# Changing a minibinder against a DCC1-like thiol-disulfide oxidoreductase

The target was a DCC1-like thiol-disulfide oxidoreductase family protein from an unclassified Pelagicoccus: MRSRKTDVLPLERPLLVWDGDCDFCKRCVLLWRRLVKQNVDDCPYQECSMQLDSVSSEQFARRVYLLEPGGNHLGGASAVYRSLASTRLRFLDRLYSKSHTFAAISETVYAFVARHRSVFSELLGALLPKKA

The starting design was a 93-residue minibinder: RRRRRRRRRRRRRRRRRERRERRRRIRRVLVVLSEMFEELTRVAERMAERYARRLARGGDGDEDAAFDAVIAQFAADLIKYLMREIRRYLANQ

Predicted complex (target, then binder):
């Protein structure tokens, strides 16, 4: 029954879906993995897009998505914060839910970073030398 | 004896060039960050005004509007501070 391509159904844990062709995104996911450890799974959308017909490849390329065991999905900053809810950073998810201002600011920052990936990739390179 | 000094001077110049290149990259990132903060200032001010108007009218959501107004004002103040620090840093480069 299970497909090796998706490793998706049924979900026992939240699944973060990201753009596997984006080097900046991959570096962010590597750092994110250190925070969530084994509480949240992740997969490039290129490896599980067939299971997610409700969200197009163009949408996955624009921002990350979090798939939850109940079938709900979140995109953008909300996905990032919810994926961190099992960690010491859970206050971000709570604040996002409680404050429309915080949510608006968070999504604006997320969208801005996504639009300027090359510049923020340079920032990561300046602060955290990438492995060659 | 003095020949080793030539190699040490070349290494010093290369390190200085690398530091200048790093500073230039950081400077460019900071300029882009200031652009982001300008966009965020507009968002924070709009939200603060929106929730200030809701508080002036009163209503069932007064506590939620008050919380959001505080968040919006804090964000606006913090962004202005960060923009001032970025400009100060860039002026010194």
């Amino acid at each position: 029954m299970r497909s090796r391509k998706t490793d998706v159904l049924p979900l026992e844990r939240p699944l973060l879906v990201w753009d596997g062709d984006c080097d900046f995104c991959k570096r962010c996911v590597l750092l994110w993995r250190r925070l969530v450890k084994q509480n949240v799974d992740d997969c490039p959308y290129q490896e599980c897009s067939m299971q997610l017909d409700s969200v197009s490849s163009e949408q996955f390329a624009r921002r990350v998505y979090l798939l939850e065991p109940g079938g709900n999905h979140l995109g953008g900053a909300s996905a990032v914060y919810r994926s961190l809810a099992s960690t010491r950073l859970r206050f971000l998810d709570r604040l996002y839910s409680k404050s429309h201002t915080f949510a608006a600011i968070s999504e604006t920052v997320y969208a801005f970073v996504a639009r300027h990936r090359s510049v923020f990739s340079e920032l990561l390179g300046a602060l955290l030398p990438k492995k060659a | 004896r003095r020949r080793r000094r030539r190699r040490r001077r070349r290494r010093r110049r290369r390190r200085r060039r690398e530091r200048r290149e790093r500073r230039r990259r950081i400077r460019r990132v900071l300029v882009v960050l200031s652009e982001m903060f300008e966009e965020l200032t507009r968002v924070a001010e709009r939200m603060a005004e929106r929730y200030a108007r809701r508080l002036a009218r009163g209503g069932d959501g007064d506590e939620d509007a008050a919380f959001d107004a505080v968040i919006a004002q804090f964000a606006a103040d913090l962004i202005k501070y960060l923009m001032r620090e970025i400009r100060r840093y860039l002026a010194n480069q």

The site was a mostly helical stretch of the target. Binder helix 1 lay along a largely hydrophobic face including Val109, Phe112, Phe120 and Leu123, while helix 2 met a polar patch at Ser99, His100 and Thr101. Below, residues numbered 95 or higher are the target's, and the rest are the binder's.

All structures and effects here were computed, not measured. Each step was compared with the baseline, the best design up to that point.

## Step 1: I71Y

Binder Ile71 rested against target Thr101. By the model's reckoning, I71Y made a far weaker binder than the baseline. No reliable binding mode emerged, perhaps because tyrosine was too bulky for this spot.

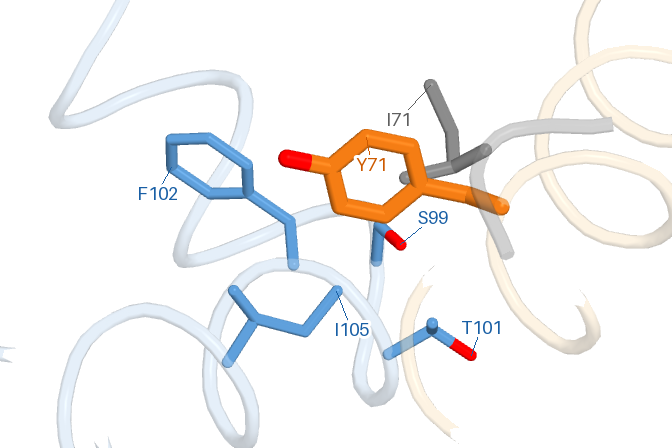
I71Y, with the old side chain gray, the new one orange, and target Ser99, Thr101, Phe102 and Ile105 blue. The close-ups each come from a single predicted structure, whose polar contacts are dashed; the text goes by what most predictions agree on, which may be fewer bonds.

## Step 2: L33I/E35Y/V43T

Leu33 touched target Phe120, Glu35 touched Phe112, and Val43 grazed Ala104, Ile105 and Thr108. One would expect this variant to bind far more weakly than the baseline. Its placement was uncertain, and no single change could be blamed.

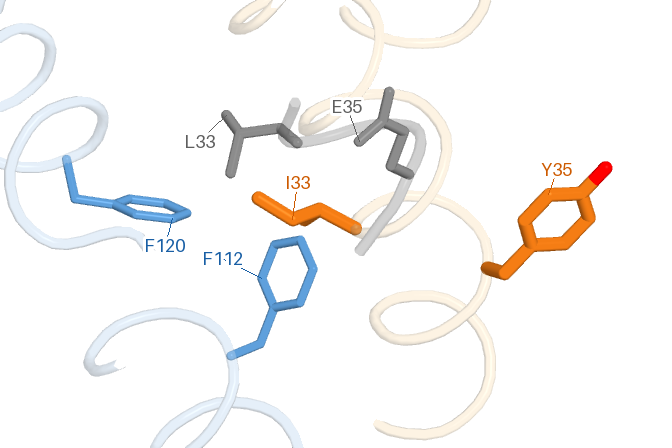
L33I and E35Y beside target Phe112 and Phe120.

## Step 3: M36F

Met36 lay against target Val109 and Phe112. Under M36F, the predicted interface became much weaker, with no dependable geometry. A rigid ring probably could not fit where flexible methionine had.

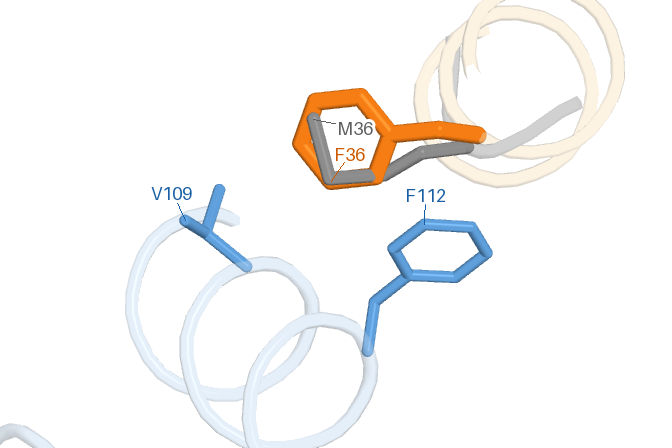
M36F with target Val109 and Phe112.

## Step 4: L40P

Leu40 contacted target Ile105, Thr108 and Val109. For this binder, L40P was predicted to hinder binding severely. No convincing complex formed, plausibly because proline, lacking a backbone amide hydrogen, disrupted helix 1.

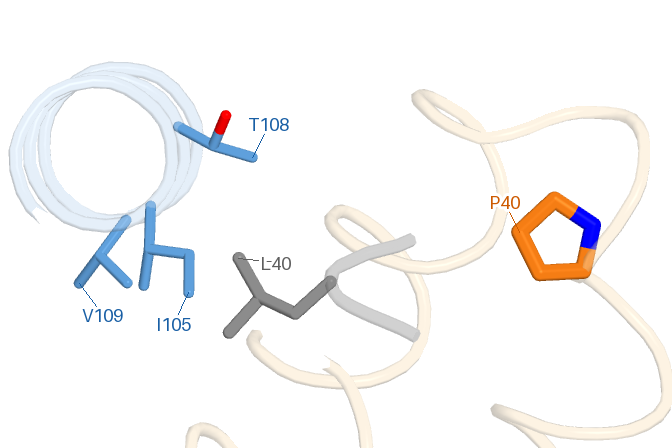
L40P overlaid on the earlier pose, with target Ile105, Thr108 and Val109.

## Step 5: E39R/L40F/D68S

Glu39 made a salt bridge with target Arg115, Leu40 sat on the hydrophobic face, and Asp68 hydrogen-bonded to the polar patch. The model judged this variant a far weaker binder and could not place it reliably. Repulsion from Arg115, crowding at position 40 and lost hydrogen bonds were all possible causes.

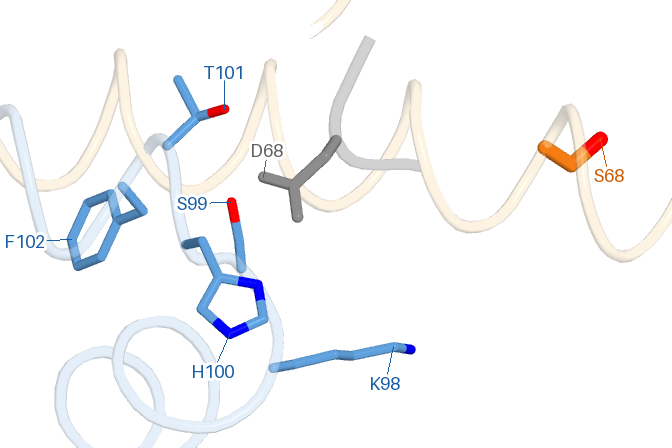
D68S overlaid on the earlier pose, with target Lys98 through Phe102.

## Step 6: L33F/F67Y/I71V

Leu33 met target Phe120, Phe67 leaned on Leu95, Lys98 and Ser99, and Ile71 met Thr101. One would expect much looser binding from this variant than from the baseline. There were no trustworthy contacts to explain why.

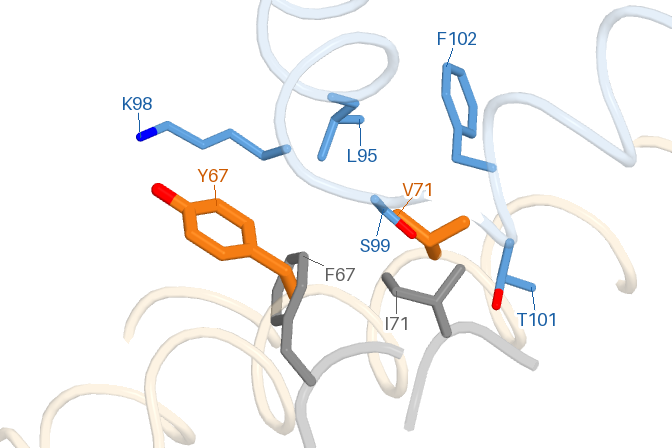
F67Y and I71V near target Leu95, Lys98, Ser99 and Thr101.

## Step 7: V29D/M47Q/D68E

Val29 touched target Leu123, Met47 touched His100 and Thr101, and Asp68 hydrogen-bonded to Ser99, Thr101 and the backbone of His100 and Thr101. Under these changes, the modelled interface became stronger, and all three entered the baseline.

Asp29 reached Val119 as well as Leu123, despite the like charge of nearby Glu122. Gln47 kept only Thr101, and Glu68 retained the side-chain hydrogen bonds. Elsewhere, Met36 lost Val109, Leu40 lost Ile105 and Phe67 lost Leu95. The longer acid may have let the binder settle differently, though this step isolated no change.

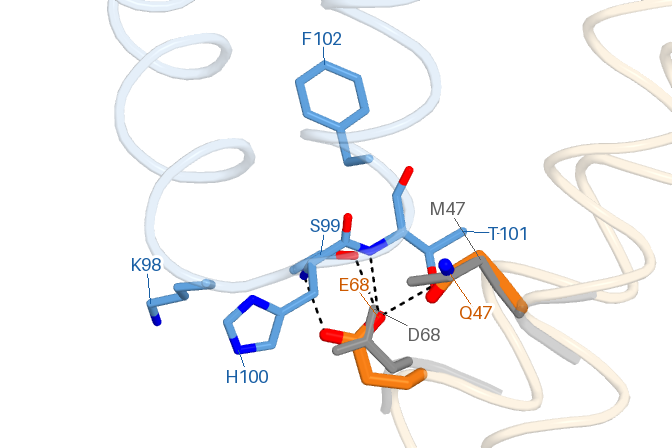
D68E and M47Q with target Lys98 through Phe102.

## Step 8: Y51H

Tyr51 now only brushed target His100 and Thr101. Y51H was predicted to hinder binding greatly. His51 gained a hydrogen bond to Thr101, so the contacts did not explain the loss.

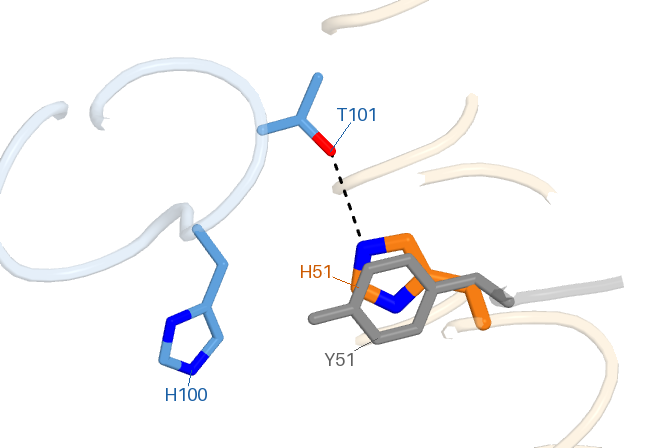
Y51H beside target His100 and Thr101.

## Step 9: D29E/M36A/L40I

Asp29 contacted target Val119 and Leu123, Met36 contacted Phe112 and Phe120, and Leu40 contacted Thr108 and Val109. By the model's reckoning, this variant was far weaker than the baseline. It found no settled position, and trimming methionine to alanine may have contributed by leaving a hydrophobic gap.

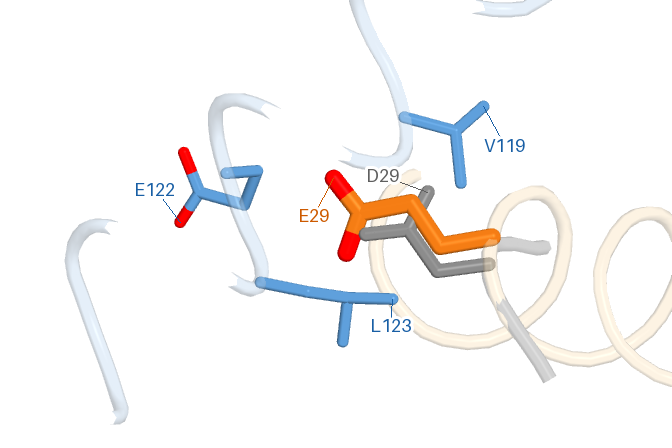
D29E with target Val119, Glu122 and Leu123.

## Step 10: D29V/M36F/E68D

Asp29 lay by target Leu123, Met36 by Phe112 and Phe120, and Glu68 on the polar patch. One would expect this variant to bind far less tightly. Its docking was unreliable, echoing step 3 and suggesting that restoring two starting residues did not make room for Phe36.

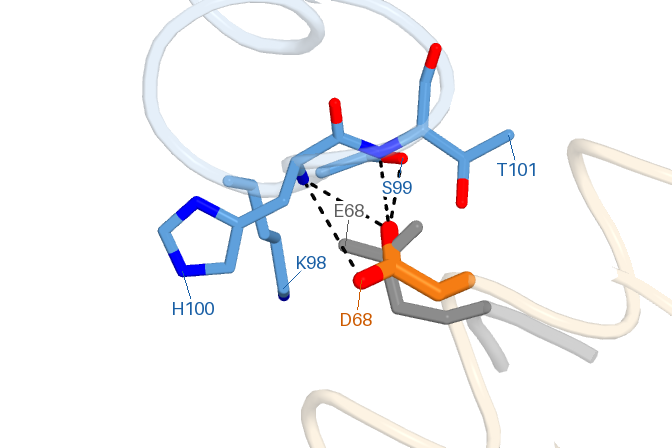
E68D with target Lys98 through Thr101.

## Step 11: E39W

Glu39 touched target Thr108 and paired with Arg115. Under E39W, the computed interface became far weaker and lost any clear arrangement. Tryptophan could not form the salt bridge, which, along with its bulk, was the likely problem.

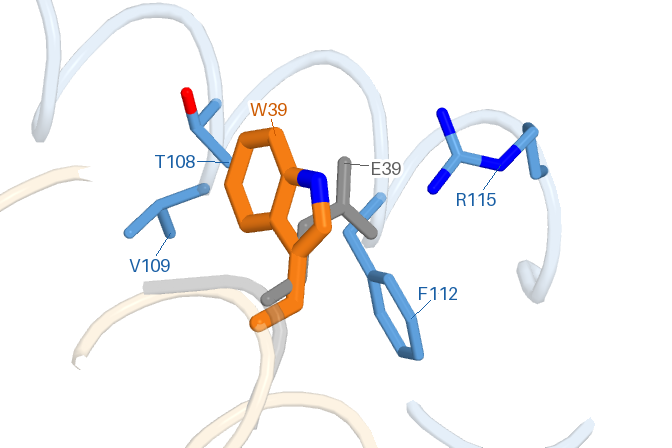
E39W overlaid on the earlier pose, with target Thr108, Val109, Phe112 and Arg115.

## Step 12: F67D/E68R/I71L

Phe67 met target Lys98 and Ser99, Glu68 held the polar patch, and Ile71 met Thr101. Together these changes were predicted to hinder binding badly, leaving no credible complex. One possible reason was that arginine's side chain could not accept hydrogen bonds from the target backbone.

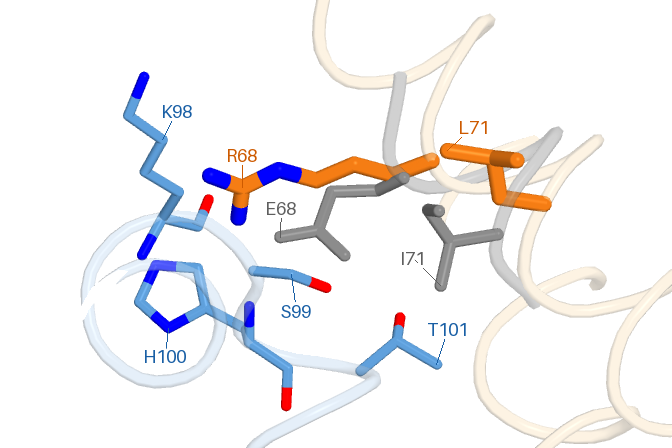
E68R and I71L overlaid on the earlier pose, with target Lys98 through Thr101.

## Step 13: E68D

Glu68 hydrogen-bonded to target Ser99, Thr101 and the adjoining backbone. The model rated E68D a far weaker binder than the baseline.

Asp68 kept those bonds, Met36 regained Val109, Leu40 regained Ile105, and Ile71 picked up Ser99, so the contacts alone did not account for the drop. This reversal did show that the baseline depended on glutamate, perhaps because its extra methylene allowed better spacing.

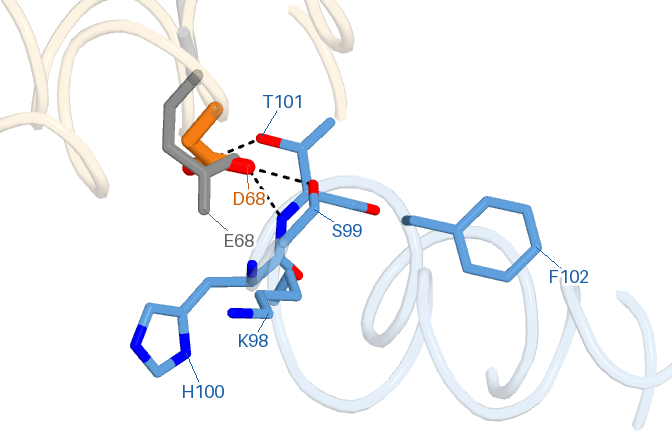
E68D with target Lys98 through Phe102.

## Step 14: M36L/Y51F/E68D

Met36 touched target Phe112 and Phe120, while Tyr51 skimmed the polar patch and Glu68 bonded to it. One would expect this variant to bind much more weakly. It had no well-defined pose, and since E68D was costly alone, the other changes could not be judged.

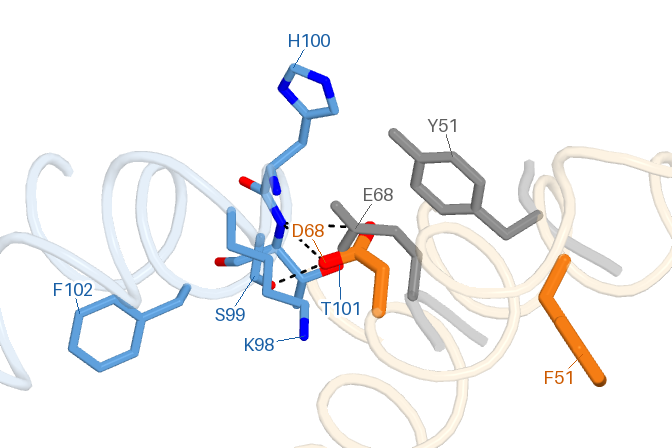
E68D and Y51F near target Ser99, His100 and Thr101.

## Step 15: L33F

Leu33 rested on target Phe120. Under L33F, the predicted interface became weaker. Phe33 reached both Phe120 and Leu123, and Glu35 gained Phe112, but Asp29 lost Val119. The larger ring may have nudged its neighbors out of place.

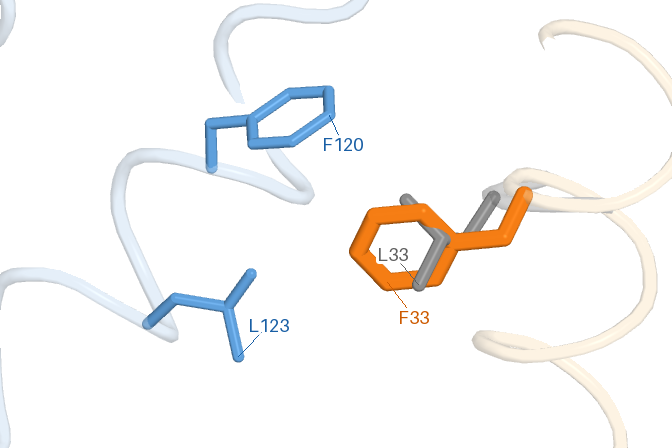
L33F with target Phe120 and Leu123.

## Step 16: E35L

Glu35 made only glancing contact with target Phe112. E35L was predicted to be roughly binding-neutral and was not kept. Leu35 was just as marginal, probably too peripheral for its hydrophobicity to pay off.

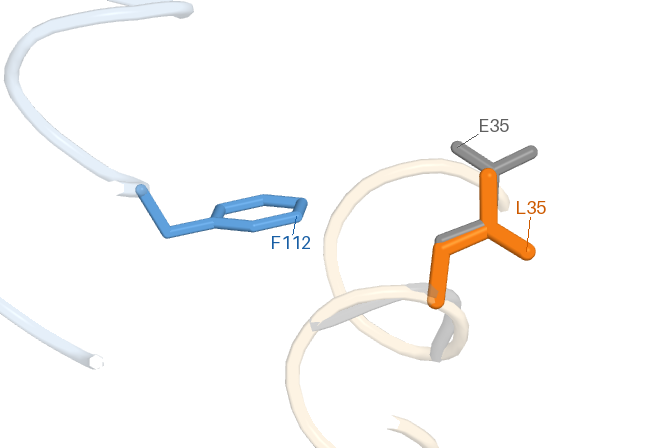
E35L beside target Phe112.

## Step 17: D29I/M36H/V43M

Asp29 touched target Val119 and Leu123, Met36 touched Phe112 and Phe120, and Val43 touched Ala104. By the model's reckoning, this variant bound far more weakly, with no assured placement. Polar histidine on the hydrophobic face was one suspect.

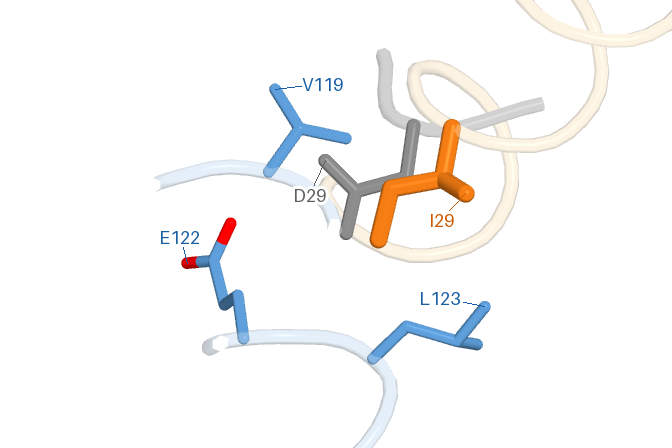
D29I with target Val119, Glu122 and Leu123.

## Step 18: D29W

Asp29 sat against target Val119 and Leu123, close to the negative Glu122. One would expect D29W to bind more tightly than the baseline, and it was carried forward.

Trp29 hydrogen-bonded to Glu122 and lay across Glu122, Leu123 and Ala126. Contact with Phe120 passed from Leu33 to Val32. The indole likely helped by replacing a repelling charge with a hydrogen-bond donor and a broad nonpolar surface.

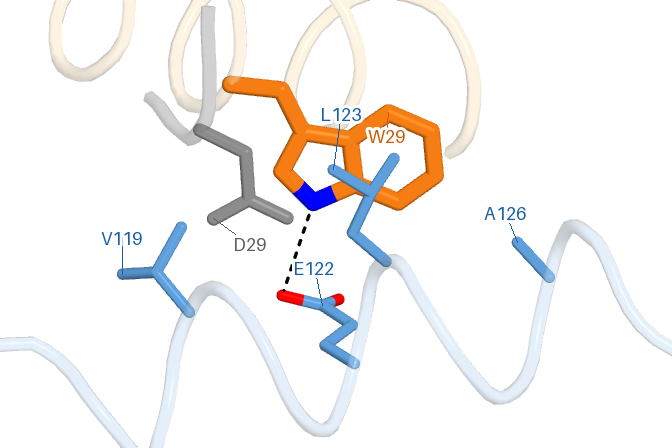
D29W with target Val119, Glu122, Leu123 and Ala126.

## Step 19: M36F/A48F/E68Y

Met36 touched target Phe112, Ala48 had no consistent partner, and Glu68 held the polar patch. Under these changes, the modelled interface became far weaker and ill-defined. The ring at 36 and the lost acid at 68 were both plausible causes.

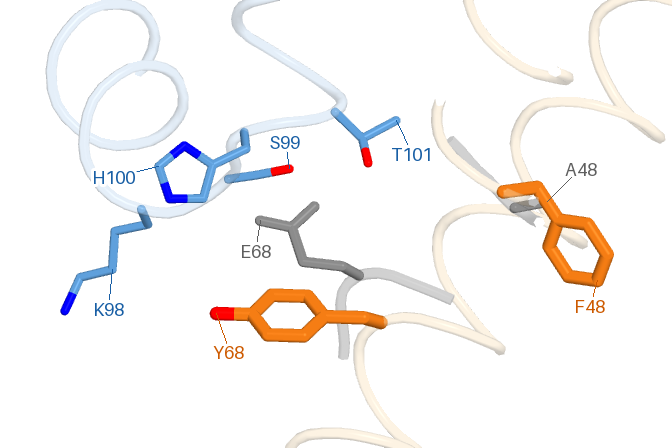
E68Y and A48F overlaid on the earlier pose, with target Lys98 through Thr101.

## The final design: V29W/M47Q/D68E

The best design came from step 18 and was predicted to bind far better than the start: RRRRRRRRRRRRRRRRRERRERRRRIRRWLVVLSEMFEELTRVAERQAERYARRLARGGDGDEDAAFEAVIAQFAADLIKYLMREIRRYLANQ

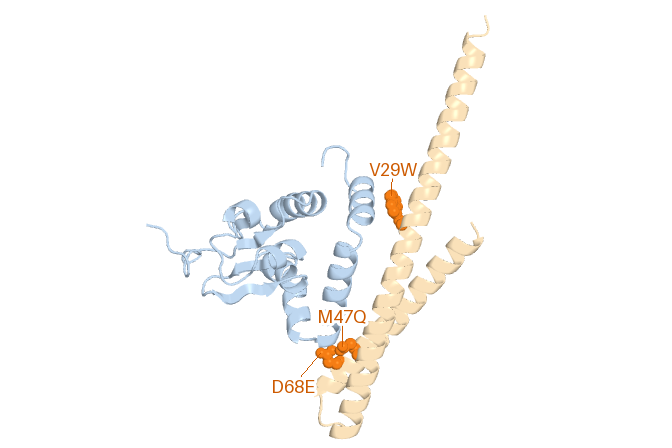
The final complex, with the target pale blue, the binder pale orange and side chains differing from the start as orange spheres.

## What this target wants

The predictions favored a hydrophobic middle with an anchor at each end. One anchor was binder Trp29, a large aromatic donating a hydrogen bond to target Glu122, which also paired with Arg28. The other was Glu68, a long acid accepting hydrogen bonds from Ser99 through Thr101, with Gln47, Phe67, Ile71 and Ala72 around it.

Between them, the favored design had compact Val32 and flexible Met36 on target Phe112, aliphatic Leu40 on Thr108 and Val109, and acidic Glu39 opposite Arg115.

The predictions argued against the aromatic replacements tried alone at 33, 36, 39 and 71, and against proline at 40, histidine at 51 and shortening Glu68 to aspartate. Extra contacts alone did not guarantee better predicted binding.